# Substitutions in a nanobody directed at a DUF4325 protein

The surface covered by the nanobody lay on a DUF4325 domain-containing protein from Cyanophyceae. It comprised a strand, the loop that follows it and the flanking helices, together with a stretch near the amino terminus.

Target sequence: MNVNVLTSSPAKSSDNNSIAIVIQEAIGKSRGLWEHEGQKIYDLMAPAFKSGKKVILSFEGLENITWSFVTKSVGQLYQWFPEEEIEAKLTLADIPPDQVEFIEEVVETKKAYLQDPEQFKKPMSDEELERLRQKNPGNPWLEMAGIFKDDPLFDDMLAYIEEYRRELDAELEEYDRQLDAEAEGK

Starting nanobody (VHH): QVQLQESGGGLVQPGGSLRLSCAASGLDFSVYGASWYRQAPGKERELVATTSPSGGSTQYADSVKGRFTISRDNAKNTVSLQMNSLKPEDTAVYYCNLERRVGSLRIDYWGQGTQVTVSS

The two are predicted to dock like this:
Amino acid sequence: MNVNVLTSSPAKSSDNNSIAIVIQEAIGKSRGLWEHEGQKIYDLMAPAFKSGKKVILSFEGLENITWSFVTKSVGQLYQWFPEEEIEAKLTLADIPPDQVEFIEEVVETKKAYLQDPEQFKKPMSDEELERLRQKNPGNPWLEMAGIFKDDPLFDDMLAYIEEYRRELDAELEEYDRQLDAEAEGK
Amino acid sequence: QVQLQESGGGLVQPGGSLRLSCAASGLDFSVYGASWYRQAPGKERELVATTSPSGGSTQYADSVKGRFTISRDNAKNTVSLQMNSLKPEDTAVYYCNLERRVGSLRIDYWGQGTQVTVSS
């Protein structure tokens, strides 16, 4: 771990029983966070969990938060650690309030997949799928689910959604770099 | 954007009183539990007092029971800490914290802190 996860904010300082990770400081940018950045954050959290420490993960300063980033950072914990441990040890700090429901949706989708991958393989009627989409607006899994409802490879759908989202995020990141370069390029 | 602004810190003599206040903006204050933490130089941050979103339930660290009172005003989006009978051991930076659960997630926000110094 070569990132100084001790933050500049005293309120998020690590102690003997916890670590604080400020995402934008650990990654070095505030936007265009991808699955690779999510994996980096997971790689900081997992050793702390294995050593019995609590983790404070701060979203301070992030301009956007992507499905793939959350899946690979927070969601991945549910693959390798008991849910009870994660709930007791993880605190998410400084989430923009309008992103809280999105982050919860990503995490709950990962948890649901892990608990019953076969449920995600079942075909749904168009009515059932539309009902879920109305209840869960903006969930890219549900927006893509009808594409693969008859496909026996449905168990790869989460990976497909993450790749699709990553491609979209790449386009946004390239656009942001162009805007930043124009603002600074004199 | 969320802002938690603490105020009311300062220098006070032993046995004196201070009232800290934390004003919250950028979120629905009424659904958050509110707490005060403190951290003295070279020590770990510790919980001082906490109150439920409605204000109906409170808890205090043993070291401050009977001397400190947490209260909140959801109409003004503020949480306060009345500190009486202050001791040199109460010297610390005091932080406001808002916390809630959303599903299985624990979510919080922190203020930048206000210094309390108890010295003769």

All structures and effects described here came from computation, and none was measured experimentally. Numbering is sequential along each chain and follows no antibody scheme.

In the starting model, the binder's CDR3 paired with the backbone of target Leu92 and Asp94, while its framework met target Pro10, Ala11 and Asn16. Each step modified the baseline, meaning the best design up to that point.

## A34S, S54G and S104T

Binder Ala34 and Ser54 had no steady target contacts, whereas Ser104 rested on target Glu87 and hydrogen-bonded to Lys111. Under these substitutions, the predicted interface became neither appreciably stronger nor weaker, and the baseline was kept. Thr104 retained the packing without the hydrogen bond, suggesting that this bond was dispensable here.

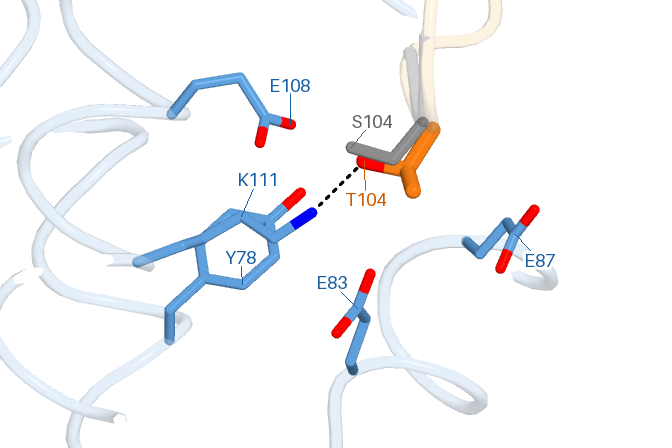
S104T is shown with the old side chain gray, the new one orange and target residues, including Glu87 and Lys111, blue. Each close-up shows one of several predicted models, with close polar atoms joined by dashes; only those that persist from model to model count as bonds in the text.

## G103D and Y109F

Binder Gly103 grazed target Glu104, while Tyr109 lay against target Asp94 and Ile95 and hydrogen-bonded to the latter's backbone. Swapping in aspartate and phenylalanine left a far weaker predicted binder, which was discarded. No reliable binding arrangement emerged. Repulsion from Glu104 or loss of the tyrosine hydroxyl could have been responsible.

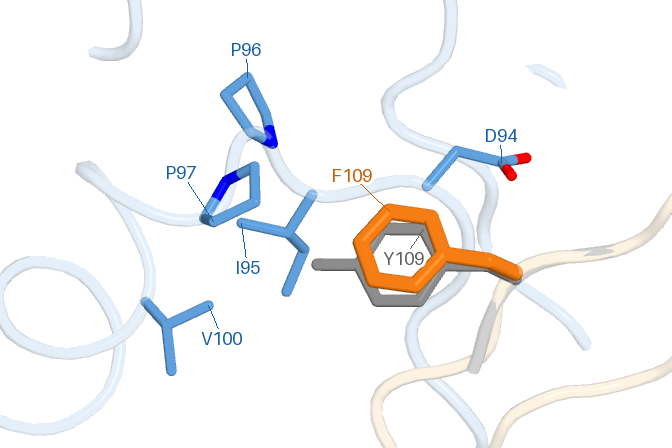
Y109F is overlaid on the baseline pose beside target Asp94 and Ile95.

## S104R, I107P and Y109Q

Besides binder Ser104 and Tyr109, this step replaced Ile107, which contacted target Ile95 and Val100. With these substitutions, the target was predicted to be held far more weakly, and the baseline stood. The variant could not be placed reliably. Proline may have distorted the paired backbone, although its effect was not isolated.

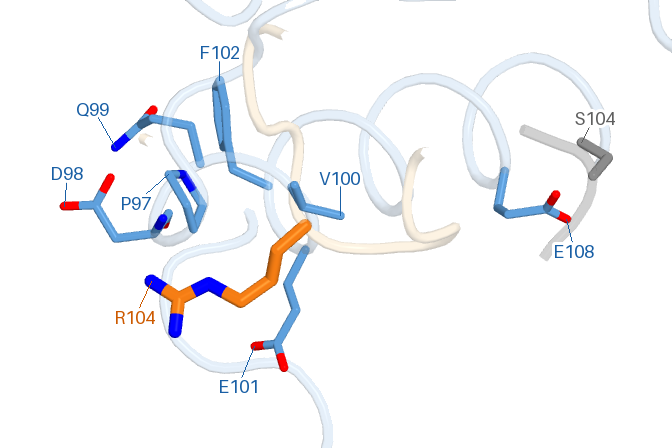
S104R is overlaid on the baseline pose, with target Val100, Glu101 and Glu108 drawn.

## S104N, L105H and D108Y

Next to binder Ser104, Leu105 nestled among target Leu92, Ile103, Glu104 and Val107. Binder Asp108 touched target Thr91 and paired with the backbone of Leu92 and Asp94. Once engineered, the variant was a far looser predicted partner and was dropped. Its position was uncertain, but polar histidine plausibly suited the largely hydrophobic leucine site poorly.

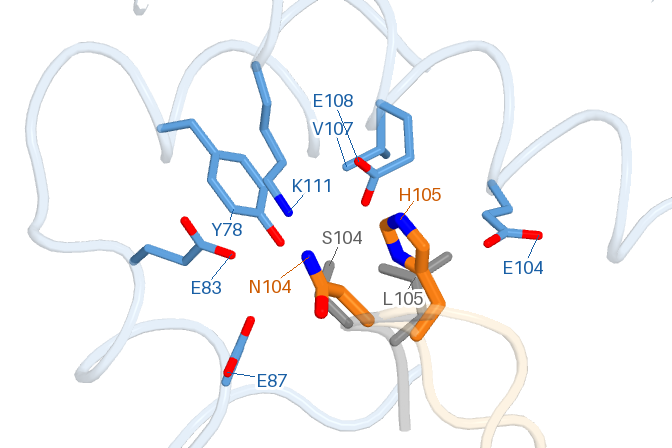
S104N and L105H are overlaid on the baseline pose near target Glu87, Val107 and Lys111.

## V102P, G103L and L105V

Binder Val102 leaned on target Val100 and Glu104, and binder Gly103 and Leu105 also reached that glutamate. The variant was expected to bind far less avidly than the baseline, which was retained. No dependable complex was obtained. Proline and the loss of glycine may have constrained the loop, or the shorter valine may have underfilled the leucine site.

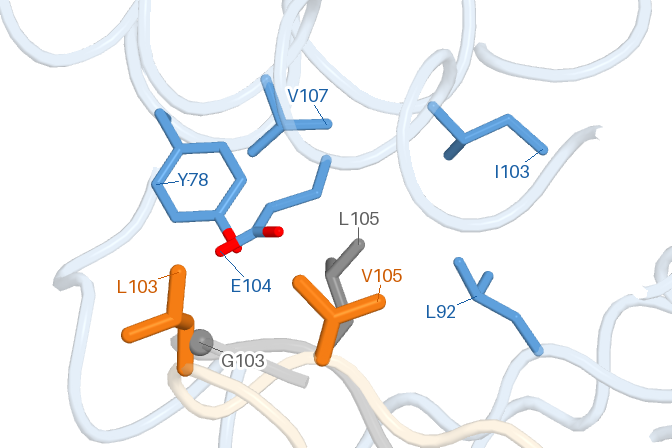
L105V and G103L are overlaid on the baseline pose near target Leu92, Ile103 and Glu104.

## V31T and R101K

Binder Val31, in CDR1, made no persistent contact, and Arg101, in CDR3, only brushed target Glu87. Under these substitutions, the predicted interface became stronger, and both entered the baseline. Neither new residue gained a contact, but framework Glu44 and Arg45 formed hydrogen bonds to target Asn17 and Ser18, respectively. The benefit may therefore have been indirect.

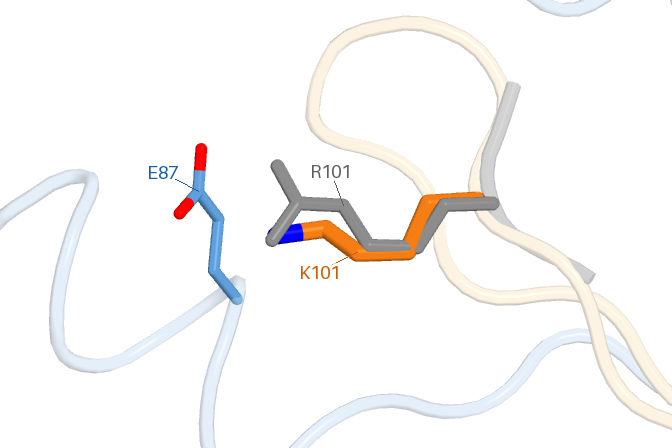
R101K is shown beside target Glu87.

## Y109T

This step changed only binder Tyr109, which lay along target Asp94 and Ile95. So modified, the binder was predicted to engage the target far less readily, and tyrosine was kept. The variant had no trustworthy placement. Threonine also carries a hydroxyl, but probably lacked the reach and broad packing face of the aromatic ring.

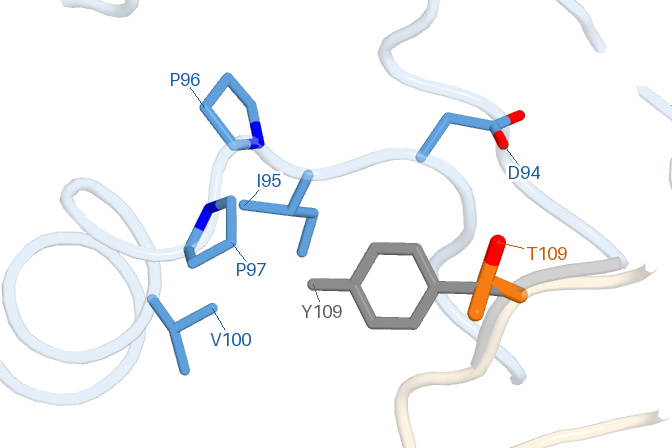
Y109T is shown with target Asp94, Ile95 and Pro97.

## S104G and R106Y

In this baseline, binder Ser104 hydrogen-bonded to target Tyr78 and Lys111. Binder Arg106 bonded to the backbone of target Ala88 and paired its own backbone with Leu92. Swapping in glycine and tyrosine gave a far weaker predicted binder, which was set aside. Its contacts could not be assigned. Glycine may have loosened the loop, and tyrosine may have failed to replace arginine as a long, flexible hydrogen-bond donor.

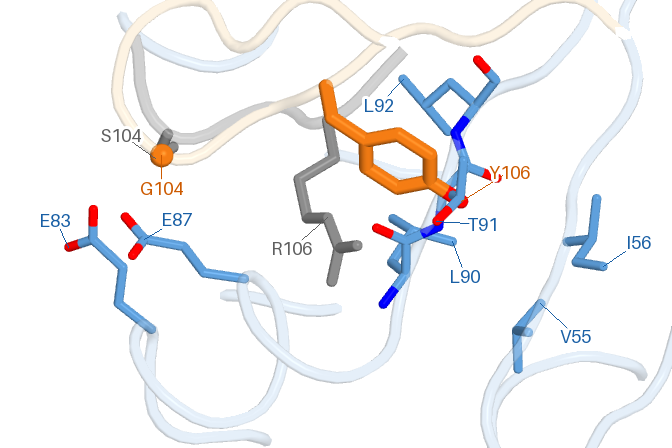
R106Y and S104G are overlaid on the baseline pose near target Glu87, Thr91 and Leu92.

## S104N and I107L

Binder Ser104 sat against target Glu87, and Ile107 lay by target Val100. With asparagine and leucine in their places, the predicted hold on the target was far weaker, and the baseline remained. No convincing pose was found. Asparagine may have crowded a site that accepted serine and threonine, or leucine may have supported the extended backbone less well than β-branched isoleucine.

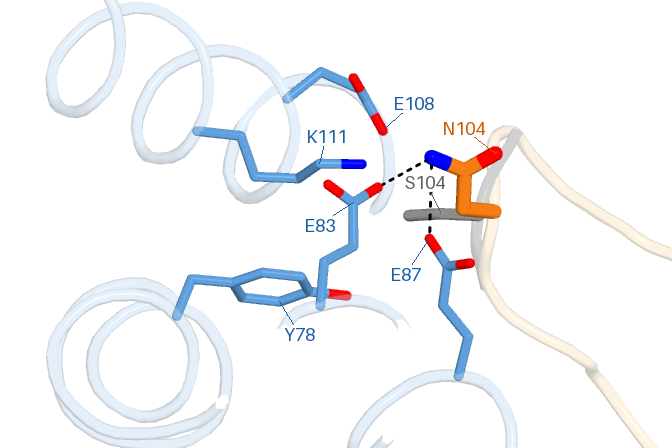
S104N is shown with target Tyr78, Glu87 and Lys111.

## D108N and Y109M

Binder Asp108 lay along the target strand at Thr91 and Leu92, and Tyr109 covered the following loop. With both replaced, the binder was a far looser predicted partner and was not carried forward. Asn108 kept the backbone pairing and contacted target Thr91 and Ala93, but Met109 scarcely reached Asp94 and Ile95. The framework bonds to target Asn17 and Ser18 also disappeared. Loss of the tyrosine contacts seemed the likelier cause.

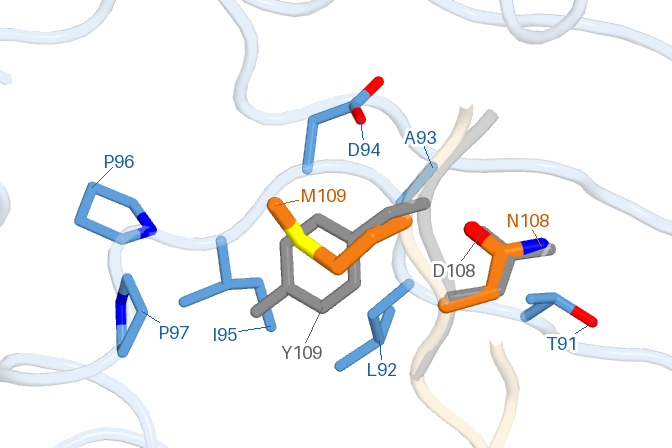
D108N and Y109M are shown along target Thr91 to Pro97.

## V102P

Binder Val102, which rested on target Val100 and Glu104, was here replaced alone. The variant was expected to bind far less avidly than the baseline, so valine stayed. No binding geometry was established. Proline restricts the backbone and lacks an amide hydrogen, which may have prevented the loop from settling against the helix.

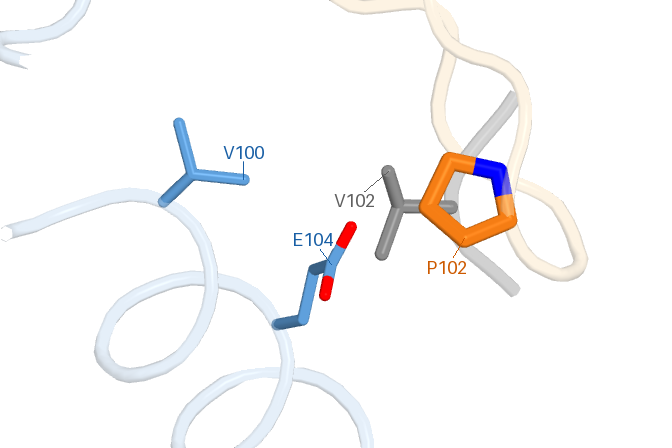
V102P is shown with target Val100 and Glu104.

## D108N

This step removed the charge of binder Asp108, which touched target Thr91 and paired with Leu92 and Asp94. Under D108N, the predicted interface became stronger, and the variant became the baseline. The pairing persisted, binder Arg106 took over the contact with Thr91, and binder Arg45 lost its hydrogen bond to target Pro10. A neutral side chain was plausibly preferable near the acidic target Asp94. The result also pointed to Y109M as the liability in the earlier pair.

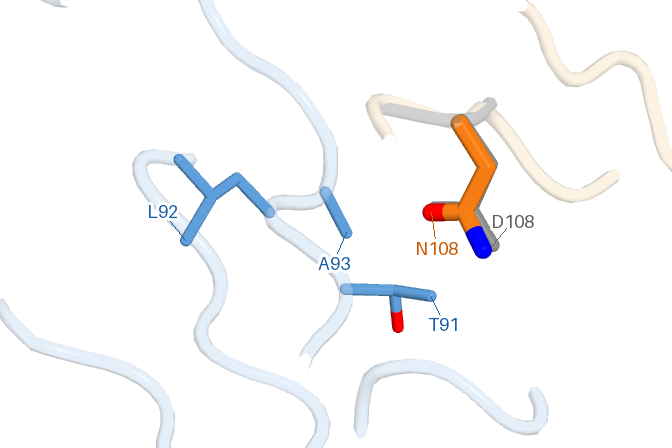
D108N is shown with target Thr91, Leu92 and Ala93.

## L105Y, I107F and N108Y

Binder Leu105 and Ile107 faced hydrophobic target residues, including Val100, Ile103 and Val107, while Asn108 supplied backbone pairing. With aromatic residues at these positions, the target was predicted to be held far more weakly, and the baseline was unchanged. The complex could not be modelled with confidence. The rings may have been too bulky, although none was tested alone.

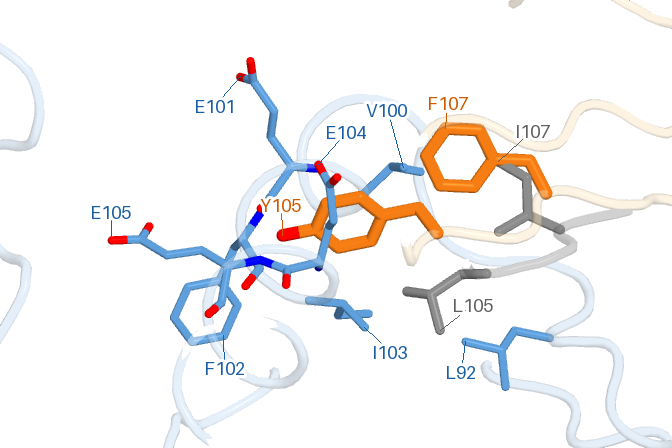
L105Y and I107F are overlaid on the baseline pose near target Leu92, Val100 and Ile103.

## T31I, K101R and N108A

Binder Thr31 had no steady contact, Lys101 by now formed a salt bridge with target Glu87, and Asn108 engaged the target only through its backbone. Engineered together, the substitutions gave a tighter predicted partner, which became the baseline. Arg101 kept the salt bridge, Ala108 kept the pairing, and Ile31 remained without a contact. Binder Glu44 and Ile107 gained packing against target Asn17 and Leu92, respectively, while Arg106 lost contacts with target Glu87 and Thr91. A small neutral residue apparently sufficed at position 108, but no single substitution could be credited.

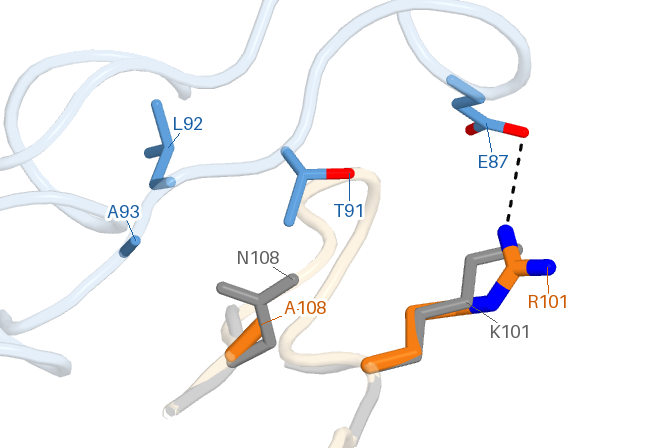
N108A and K101R are shown with target Glu87 and Thr91 to Ala93.

## S30G, I31V and A108D

Binder Ser30 and Ile31 lacked lasting contacts, and Ala108 paired with target Leu92 and Asp94. The variant was expected to bind far less avidly than the baseline and was rejected. Asp108 preserved the pairing and touched target Thr91, and Ile107 gained contact with target Ile95. However, framework Val93 lost target Thr7, and Glu44 left target Asn17 and lay near the like-charged Asp15. The restored negative charge at position 108 was a plausible cause, consistent with D108N, although the CDR1 changes could have contributed.

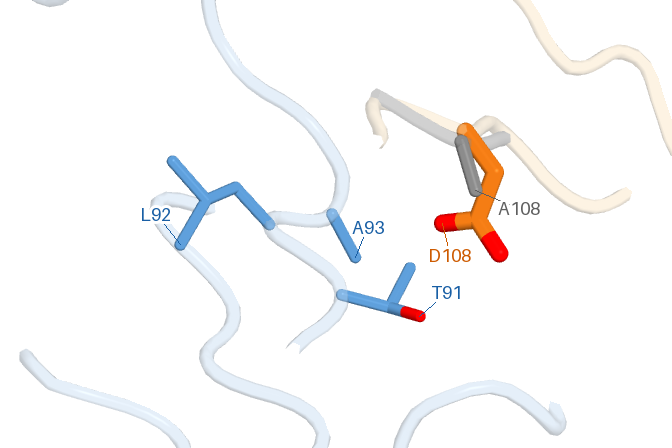
A108D is shown with target Thr91, Leu92 and Ala93.

## The design carrying V31I and D108A

The best design came from the T31I, K101R and N108A step. Because position 101 had returned to arginine, it differed from the start only by V31I and D108A. Its predicted binding was far better than that of the starting nanobody, and its interface was modelled with confidence.

Final sequence: QVQLQESGGGLVQPGGSLRLSCAASGLDFSIYGASWYRQAPGKERELVATTSPSGGSTQYADSVKGRFTISRDNAKNTVSLQMNSLKPEDTAVYYCNLERRVGSLRIAYWGQGTQVTVSS

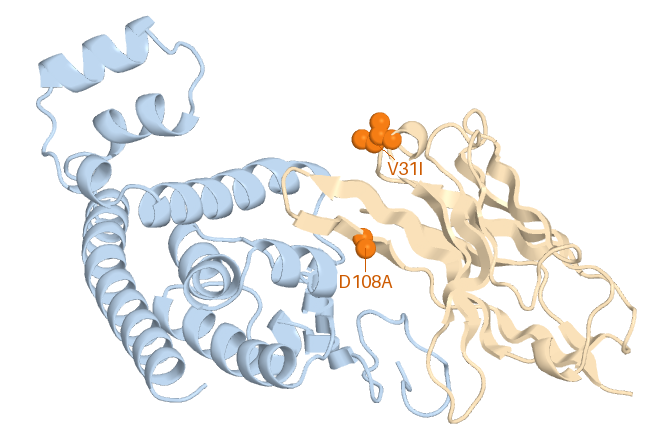
The whole final complex is shown with the target pale blue, the binder pale orange and the V31I and D108A side chains as orange spheres.

For this target, the predictions favored a CDR3 that paired through positions 106 and 108 with the backbone of target Leu92 and Asp94. Aliphatic Val102, Leu105 and Ile107 covered the hydrophobic surface between strand and helix, and Tyr109 supplied a ring and a hydrogen bond to the adjoining loop. At the polar edge, binder Arg101 met target Glu87, Arg106 reached the backbone of target Ala88, and position 104 suited a small hydroxyl-bearing residue. Framework contacts with the target's amino-terminal stretch completed the interface.

Single substitutions gave the firmest guidance, favoring valine over proline at binder position 102, tyrosine over threonine at 109, and neutral asparagine over aspartate at 108, where alanine also served. Combined substitutions argued more tentatively against proline elsewhere in the loop, larger residues at 103 and 104, and aromatic side chains from 105 to 108.